Designing a minibinder against a bacterial AbiV family abortive infection protein

The target was a bacterial AbiV family abortive infection protein: MNPLAEMVYISEIVLQSQIAERAANRLPIDPAGFDHIEVWCSIQSILVAAGNVSKILWSRSNNKSKARSKKLRKMLNIEDDSILSDRKFRNHFEHYDERIQTWFDSQSSGAYVDLAFNPFKPTPWGISKFYHRAYNQVDRILSFRDETLDLKEVLNALEEIKLKCKPYTLM

The starting binder was: KTITITTTTKGVTITLTIISVPTTNEKKKDEGIQVIKEMVENAVENKIPLYADRVVFVPDDEEELRKILKV

Predicted starting complex, target first:
Amino acid sequence: MNPLAEMVYISEIVLQSQIAERAANRLPIDPAGFDHIEVWCSIQSILVAAGNVSKILWSRSNNKSKARSKKLRKMLNIEDDSILSDRKFRNHFEHYDERIQTWFDSQSSGAYVDLAFNPFKPTPWGISKFYHRAYNQVDRILSFRDETLDLKEVLNALEEIKLKCKPYTLM
Amino acid sequence: KTITITTTTKGVTITLTIISVPTTNEKKKDEGIQVIKEMVENAVENKIPLYADRVVFVPDDEEELRKILKV
Repeated sequence: MNPLAEMVYISEIVLQSQIAERAANRLPIDPAGFDHIEVWCSIQSILVAAGNVSKILWSRSNNKSKARSKKLRKMLNIEDDSILSDRKFRNHFEHYDERIQTWFDSQSSGAYVDLAFNPFKPTPWGISKFYHRAYNQVDRILSFRDETLDLKEVLNALEEIKLKCKPYTLM
Repeated sequence: KTITITTTTKGVTITLTIISVPTTNEKKKDEGIQVIKEMVENAVENKIPLYADRVVFVPDDEEELRKILKV
């Protein structure tokens, strides 16, 4: 890989990690008096940033990109396994149009609950498949139907990667 | 057809923005009621304000909805 391209990739990883950190810092602390749209702005920014880092370091698109991602992980001492390597959860938000379609093609219940805050205990089980997009503010757990994503773990993983990039940056 | 209900149940504030849809399907009606009941019960147990900004609810029965929310 071109050494200049390596520096561009590393600098991009740092930028995306900084975007996620800033978005997380904007998340409200008070569960009773907050701007709901601002929460979704931050959540979407975190998911996009995490996904962009994931595509650089855990590429699945072709052999050239897989080789590039493996070389970068080796250079940065990053493990093959990571919460960031799985883009499934971010894809639910990015392809929500398809998630709506397939839900009503295969199932139609008497309630479709979306854009919820605190509808369940902060547990890995979630509450129900009928709660589409939901966010637990206490533990920073994002959910999509019966799937959950711990945003604290995502943000910690991004911070660890950013620190591993530090020897290669001028910042 | 679109209503926002804010109520306090056992010290917990619940705010739902609801689009009610009529149906003759009793199974869907029962499912809709049960999903809303479970959401409210979990919110009360968690003692944190519950919001849901998009709820499509069957049946189209505001009185039943408010009863579930204990208004």

All structures and outcomes here were computed, so every shift in binding is a prediction rather than a measurement.

The first candidate made three changes in the binder's first helix: G32N, E38K and E45D. G32 had grazed target G110 and A111, E38 had no regular partner, and E45 had formed a salt bridge with target K121. Predicted binding was weaker than for the reference, the best design so far, which at this point was the starting binder. N32 rested on target A111 and K38 reached W125 and I127, but the salt bridge disappeared, as did binder V58's contacts with target G110. The shorter aspartate may have been unable to reach K121.

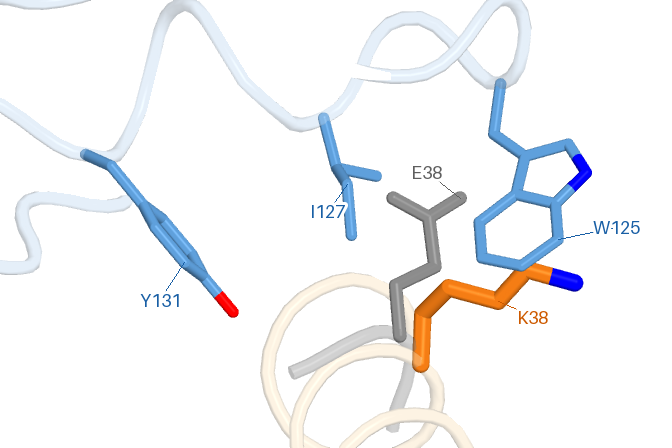
Binder change E38K, with the old side chain in gray, the new one in orange, and target W125, I127 and Y131 in blue. In every panel, a dashed line is a polar contact in that particular model; some don't hold up in repeat predictions, and the text doesn't count them.

The next candidate combined V35A in that helix with D53N and V55M in the binder's third strand. V35 had leaned on target A111 and F130, D53 had hydrogen-bonded to target H36 and the L115 backbone, and V55 had sat against target V113. Predicted affinity decreased sharply. No reliable bound arrangement emerged, so there were no new contacts to tell us which change mattered.

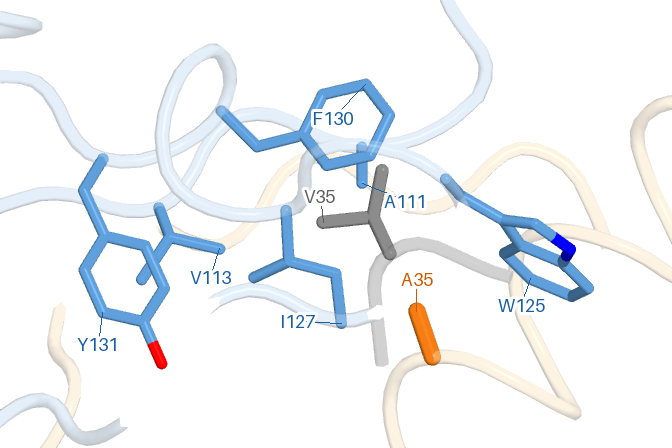
Binder change V35A among target A111, V113, F130 and Y131.

Then came K28Q and I36T in the first helix, with V56I in the third strand. Binder K28 had touched target S108, I36 had no lasting contact, and V56 had lain against target Y112, their backbones hydrogen-bonded. The combination was predicted to destabilize the complex greatly. The binder could not be placed with confidence. A polar threonine at 36 might have disturbed its own fold, though that is only a guess.

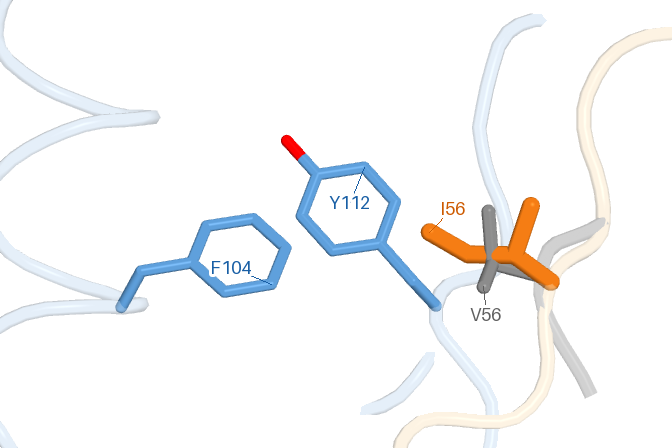
Binder change V56I beside target F104 and Y112.

I48E, Y51E and R54K altered the third strand and the loop leading into it. Binder I48 had contacted target N118 and V138, Y51 had nestled against target F34, H36 and F117, and R54 had made a salt bridge with target D114. Predicted binding was much weaker. E48 traded its partners for a salt bridge with target K121, E51 lost F34, and K54 lost the salt bridge to D114. The backbone hydrogen bonds at 51 and 54 survived, suggesting that strand pairing needs support from suitable side chains, such as a ring against this aromatic patch.

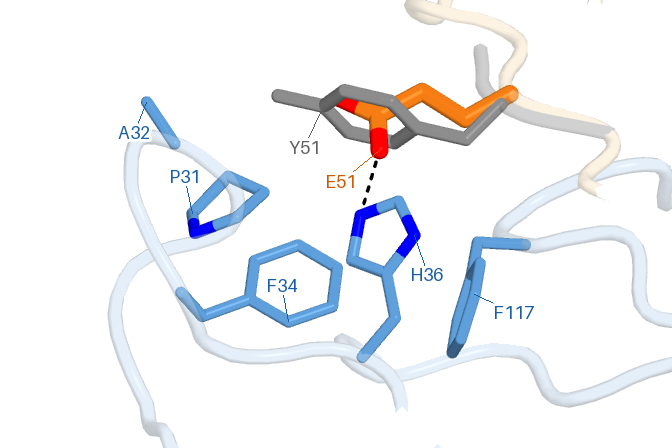
Binder change Y51E facing target F34, H36 and F117.

Another candidate paired K28I with D53G. Binder K28 had met target S108, while the side chain of D53 had both touched and hydrogen-bonded to target H36. The pair was predicted to diminish binding severely. I28 only brushed target S109 and G110. G53 kept the backbone bond to target L115 but offered nothing to H36, and binder R54 slipped off L115. Losing the histidine contact and making the strand more flexible could both have contributed.

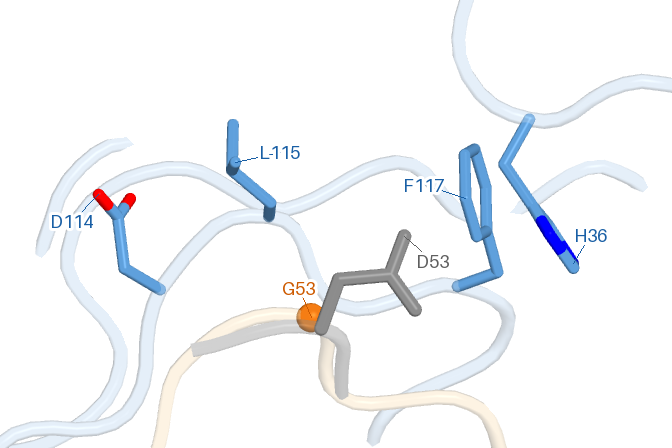
Binder change D53G near target H36, D114, L115 and F117.

G32Q and P49G followed. Binder G32, in the helix, had only skimmed the target, whereas P49, in the loop, had rested on target P31 and made a backbone hydrogen bond to N118. This candidate was inferior by the score. Q32 gained a hydrogen bond to the backbone of target G110, but binder V58 lost its own, and G49 kept neither of proline's interactions. Proline's rigidity probably helped to position the loop.

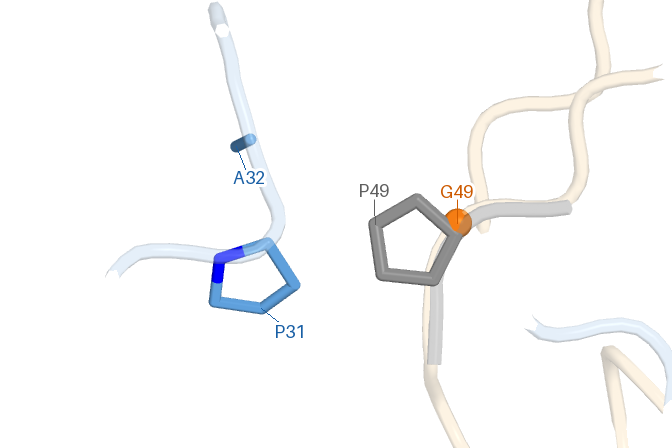
Binder change P49G next to target P31 and A32.

L50F and V58A lay at opposite ends of the third strand. Binder L50 had touched target P119, and V58 had sat against target G110 with a bond between their backbones. Predicted affinity increased, and this candidate became the reference, carrying both changes forward. F50 spread across target A116, N118, P119 and Y131, while A58 preserved valine's contacts. Binder N46 and Y51 also gained hydrogen bonds to the target backbone, at N118 and P31 respectively. The broad ring plausibly filled its site better than leucine, although neither change was tested alone.

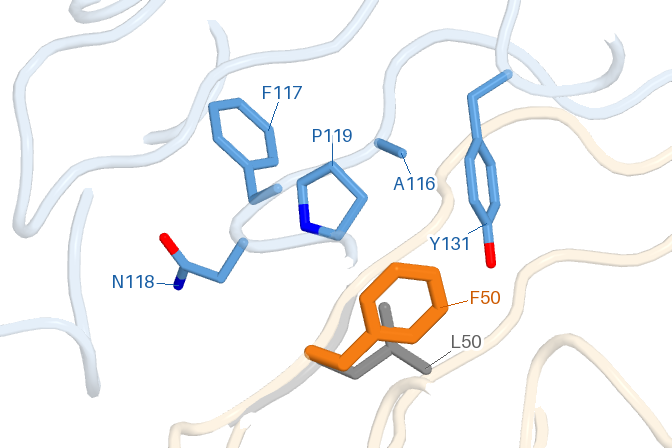
Binder change L50F among target A116, N118, P119 and Y131.

Three neighbors then changed together: P49F, F50L and Y51F. Binder P49 had engaged target P31 and N118, F50 had occupied the site by target P119 and Y131, and Y51 had touched the aromatic patch while bonding to the P31 backbone. Predicted binding was far weaker than for the reference. F49 and L50 made only glancing contact. F51 held on to the aromatic patch but, lacking a hydroxyl, no longer bonded to P31. The entrance to the strand seemed to have loosened as a whole.

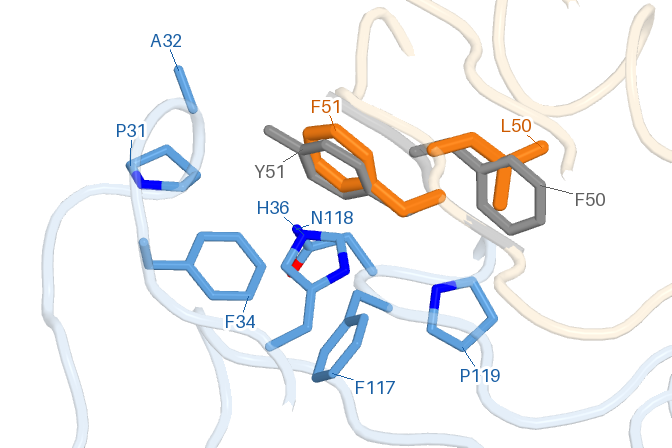
Binder changes Y51F and F50L with target P31, F34, H36, F117, N118 and P119.

E41K and F57L involved residues with little direct part in the interface. Binder E41, in the first helix, had no consistent target partner, and F57, in the third strand, had just grazed target G110 and A111. The changes were predicted to diminish binding. K41 remained unengaged, L57 settled on A111, and binder E31 gained a hydrogen bond to the G110 backbone. These contacts did not explain the decline.

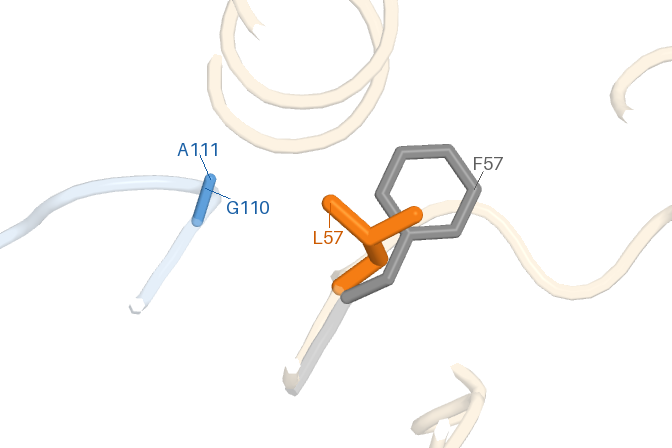
Binder change F57L beside target G110 and A111.

Next were M39W in the first helix and N46H in the following loop. Binder M39 had fitted against target V113 and Y131, while N46 had touched target F120 and hydrogen-bonded to the backbone of N118 and P119. Predicted affinity fell steeply, and the modelled complex was too uncertain to read. Tryptophan may have been too bulky for the space that flexible methionine filled, or histidine may have been unable to reproduce asparagine's bonds.

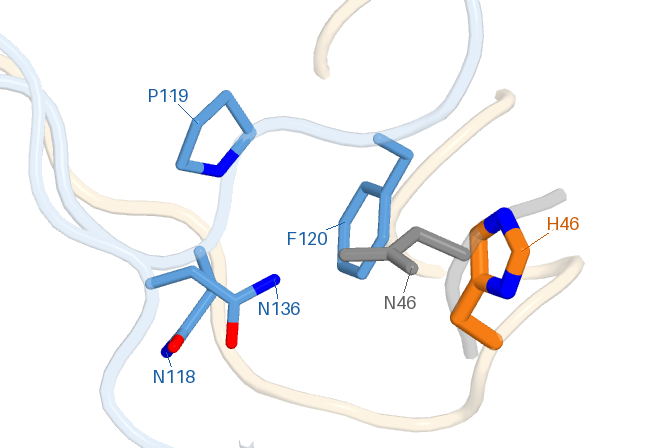
Binder change N46H near target N118, P119, F120 and N136.

The following candidate carried K28G, N42W and N46L. In the reference, binder K28 hydrogen-bonded to target S108, helix residue N42 touched target F120 and I127, and N46 bonded to the target backbone. It proved inferior by the score. G28 hardly reached the target, W42 moved to target K121 and T123, and L46 lay against P119 and K121. Leucine's side chain cannot form hydrogen bonds, and the new packing apparently did not make up for the polar contacts lost.

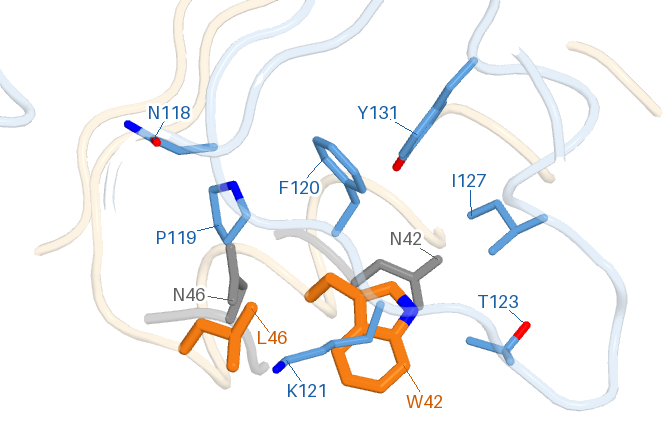
Binder changes N42W and N46L with target N118, P119, F120, K121, T123 and I127.

N42W was also tried with V56M. Binder N42 had contacted target F120 and I127, and V56 had paired with the backbone of target Y112. This version was predicted to destabilize the complex markedly. W42 covered target F120, T123, P124 and W125, and M56 added packing against Y112. However, binder E45 left F120, and binder N46 lost its bond to target N118. Accommodating tryptophan may have displaced the nearby binder loop, a reminder that touching more of the target need not help.

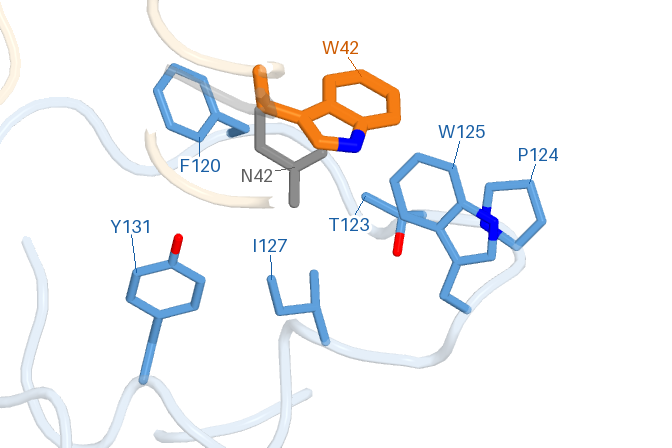
Binder change N42W against target F120, T123, P124 and W125.

F50M, A52K and A58Q ran along the third strand and just beyond it. Binder F50 had covered target A116, N118, P119 and Y131, A52 had touched A116, and A58 had bonded to the backbone of target G110. Predicted binding was very much weaker, with no trustworthy placement of the binder. Removing the ring and putting a long, charged lysine beside A116 were both plausible causes, but they could not be separated.

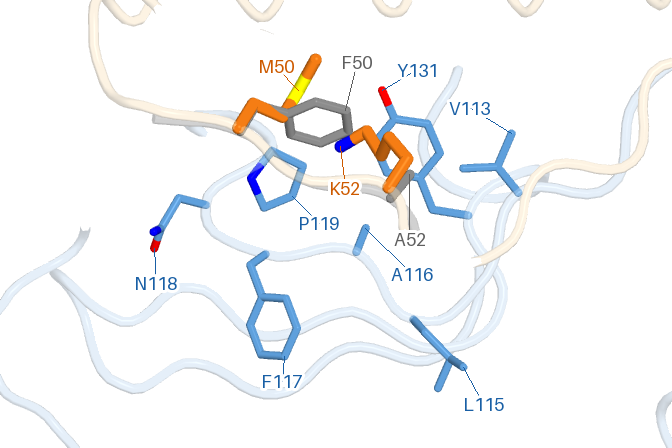
Binder changes A52K and F50M near target V113, A116, N118, P119 and Y131.

The next set was T9I, K28L and I48L. Binder T9, in the first strand, had no persistent target contact, K28 had hydrogen-bonded to target S108, and I48 had rested on target N118. Together they were predicted to boost binding, and all three passed into the new reference. I9 stayed out of the interface, L28 lay along target S108, S109 and G110, and L48 reached P31 and V138 as well as N118. Binder Y51 gave up its bond to P31. A closer fit by the leucines may have outweighed the lost hydrogen bonds, though an effect of I9 on the fold could not be excluded.

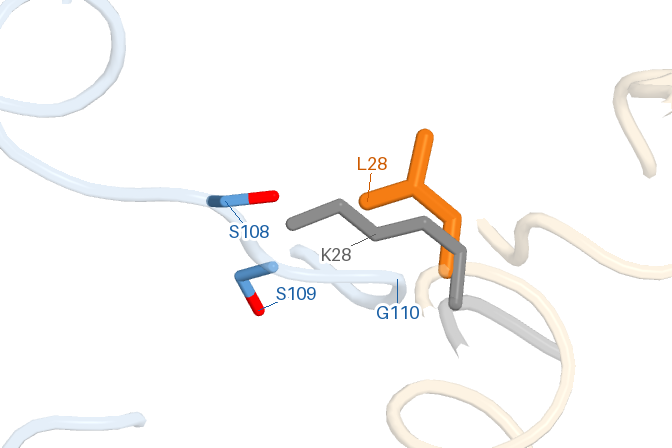
Binder change K28L alongside target S108, S109 and G110.

N25D fell in a binder loop and I68A in the second helix, and neither original residue had kept up any contact with the target. Predicted affinity decreased greatly. The replacements made no steady contact either, yet binder N46 lost its bond to target N118, F50 came away from that same residue, and L48 left target V138. The cause was presumably indirect, perhaps poorer packing within the binder once the large isoleucine was gone.

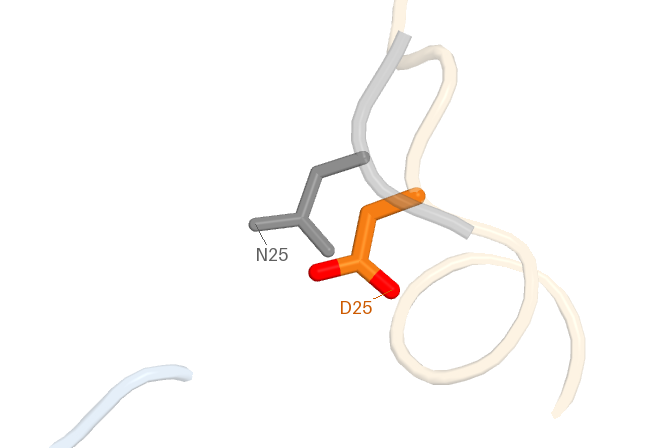
Binder change N25D, with no target residue near enough to be drawn.

T17N, in the second strand, and E41K, in the first helix, likewise replaced binder residues without regular target partners. The candidate was far inferior by the score. Both positions stayed unengaged. Binder E31 and Y51 gained interactions, but D53 lost its packing against target H36 and its backbone bond to L115, and binder N46 again let go of target N118. How the changes caused this was unclear. Both candidates containing E41K fared poorly, casting suspicion on that charge reversal without isolating it.

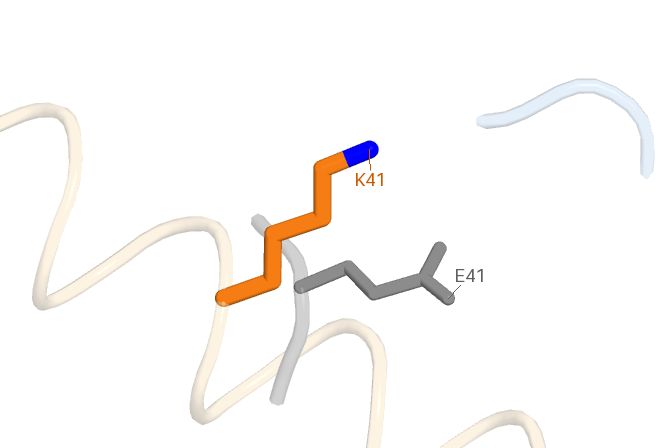
Binder change E41K, with no target residue within drawing range.

L48Y, P49S and A52M affected the loop and the strand after it. Binder L48 had contacted target P31, N118 and V138, P49 had engaged P31 and N118, and A52 had lightly skimmed target V113 through A116. They were predicted to diminish binding substantially. Y48 switched to target K121 and S49 made only faint contact. M52 settled against target V113 and A116, but binder N42, N46 and F50 each lost an interaction with the target's N118 to F120 stretch. A bulkier residue at 48 and the loss of proline probably reshaped the binder loop.

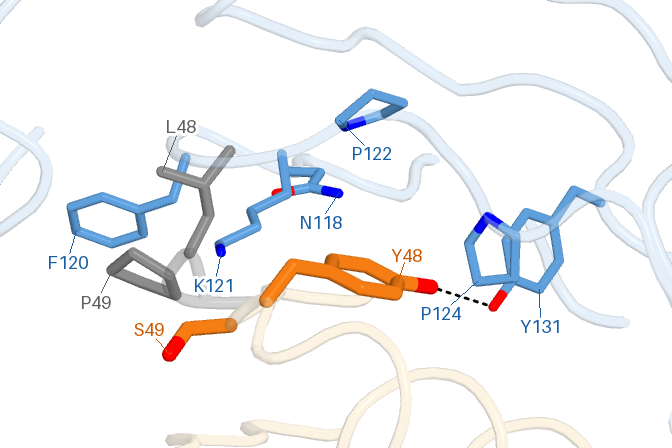
Binder changes L48Y and P49S, with the old binder overlaid on the new pose, near target N118, F120 and K121.

Another candidate combined L28K, R54M and V55A. Binder L28 had lain along target S108 to G110, R54 had held target D114 through a salt bridge and a backbone bond, and V55 had touched target V113. Predicted binding was weaker. K28 hydrogen-bonded to the S108 backbone, M54 left D114 for V113, and binder A55 and F57 paired with the backbones of target Y112 and G110. Binder D53 lost its hydrogen bond to target H36. Since Y112 and G110 had been the partners of binder positions 56 and 58, the strand appeared to have slipped, perhaps for want of the salt bridge.

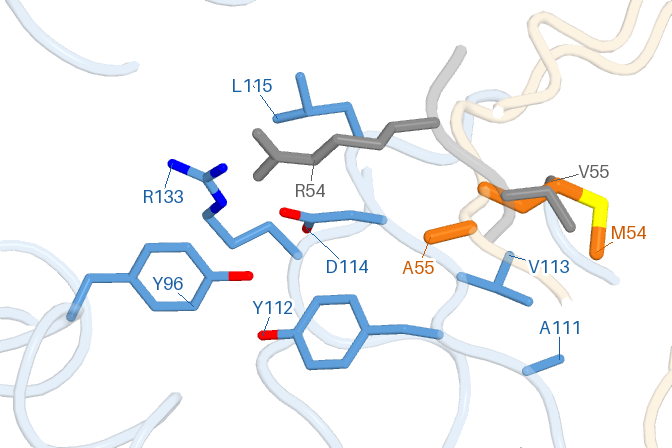
Binder changes R54M and V55A with target Y112, V113, D114 and R133.

The best design overall carried T9I, K28L, I48L, L50F and V58A. Its predicted binding was stronger than that of the starting binder, and its interface was modelled with confidence.

Its sequence was: KTITITTTIKGVTITLTIISVPTTNEKLKDEGIQVIKEMVENAVENKLPFYADRVVFAPDDEEELRKILKV

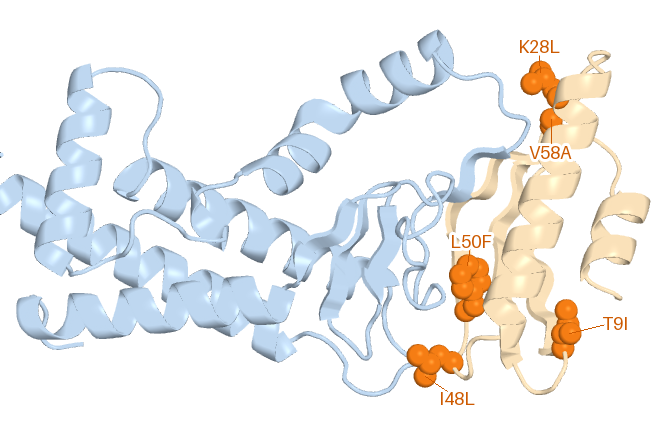
The whole final complex, with the target in pale blue, the binder in pale orange, and side chains that differ from the start as orange spheres.

So what does this target want from a binder? The changes always came in groups, so preferences at single positions remain inferences. The predictions favored a binder strand whose backbone at 51, 53, 54 and 56, continuing to 58, paired with target F117, L115, D114, Y112 and G110. Along it they favored phenylalanine at 50 against target P119 and Y131, tyrosine at 51 against F34, H36 and F117, aspartate at 53 for H36, and arginine at 54 for D114. Valine served at 55, and alanine sufficed at 58.

Around that strand, the predictions favored a binder loop with asparagine at 46 bonding to the target backbone, and leucine at 48 and proline at 49 seated by target P31 and N118. In the helix they favored moderately sized nonpolar side chains: L28 along target S108 to G110, V35 against A111 and F130, and M39 against V113 and Y131. They went against candidates with tryptophan at binder position 39 or 42, long side chains at 52, glycine at 53, lysine at 41, or any tested replacement for P49. Even changes away from the interface called for caution, and new contacts rarely paid off in the predictions when the loop's hydrogen bonds or the strand's pairing were lost.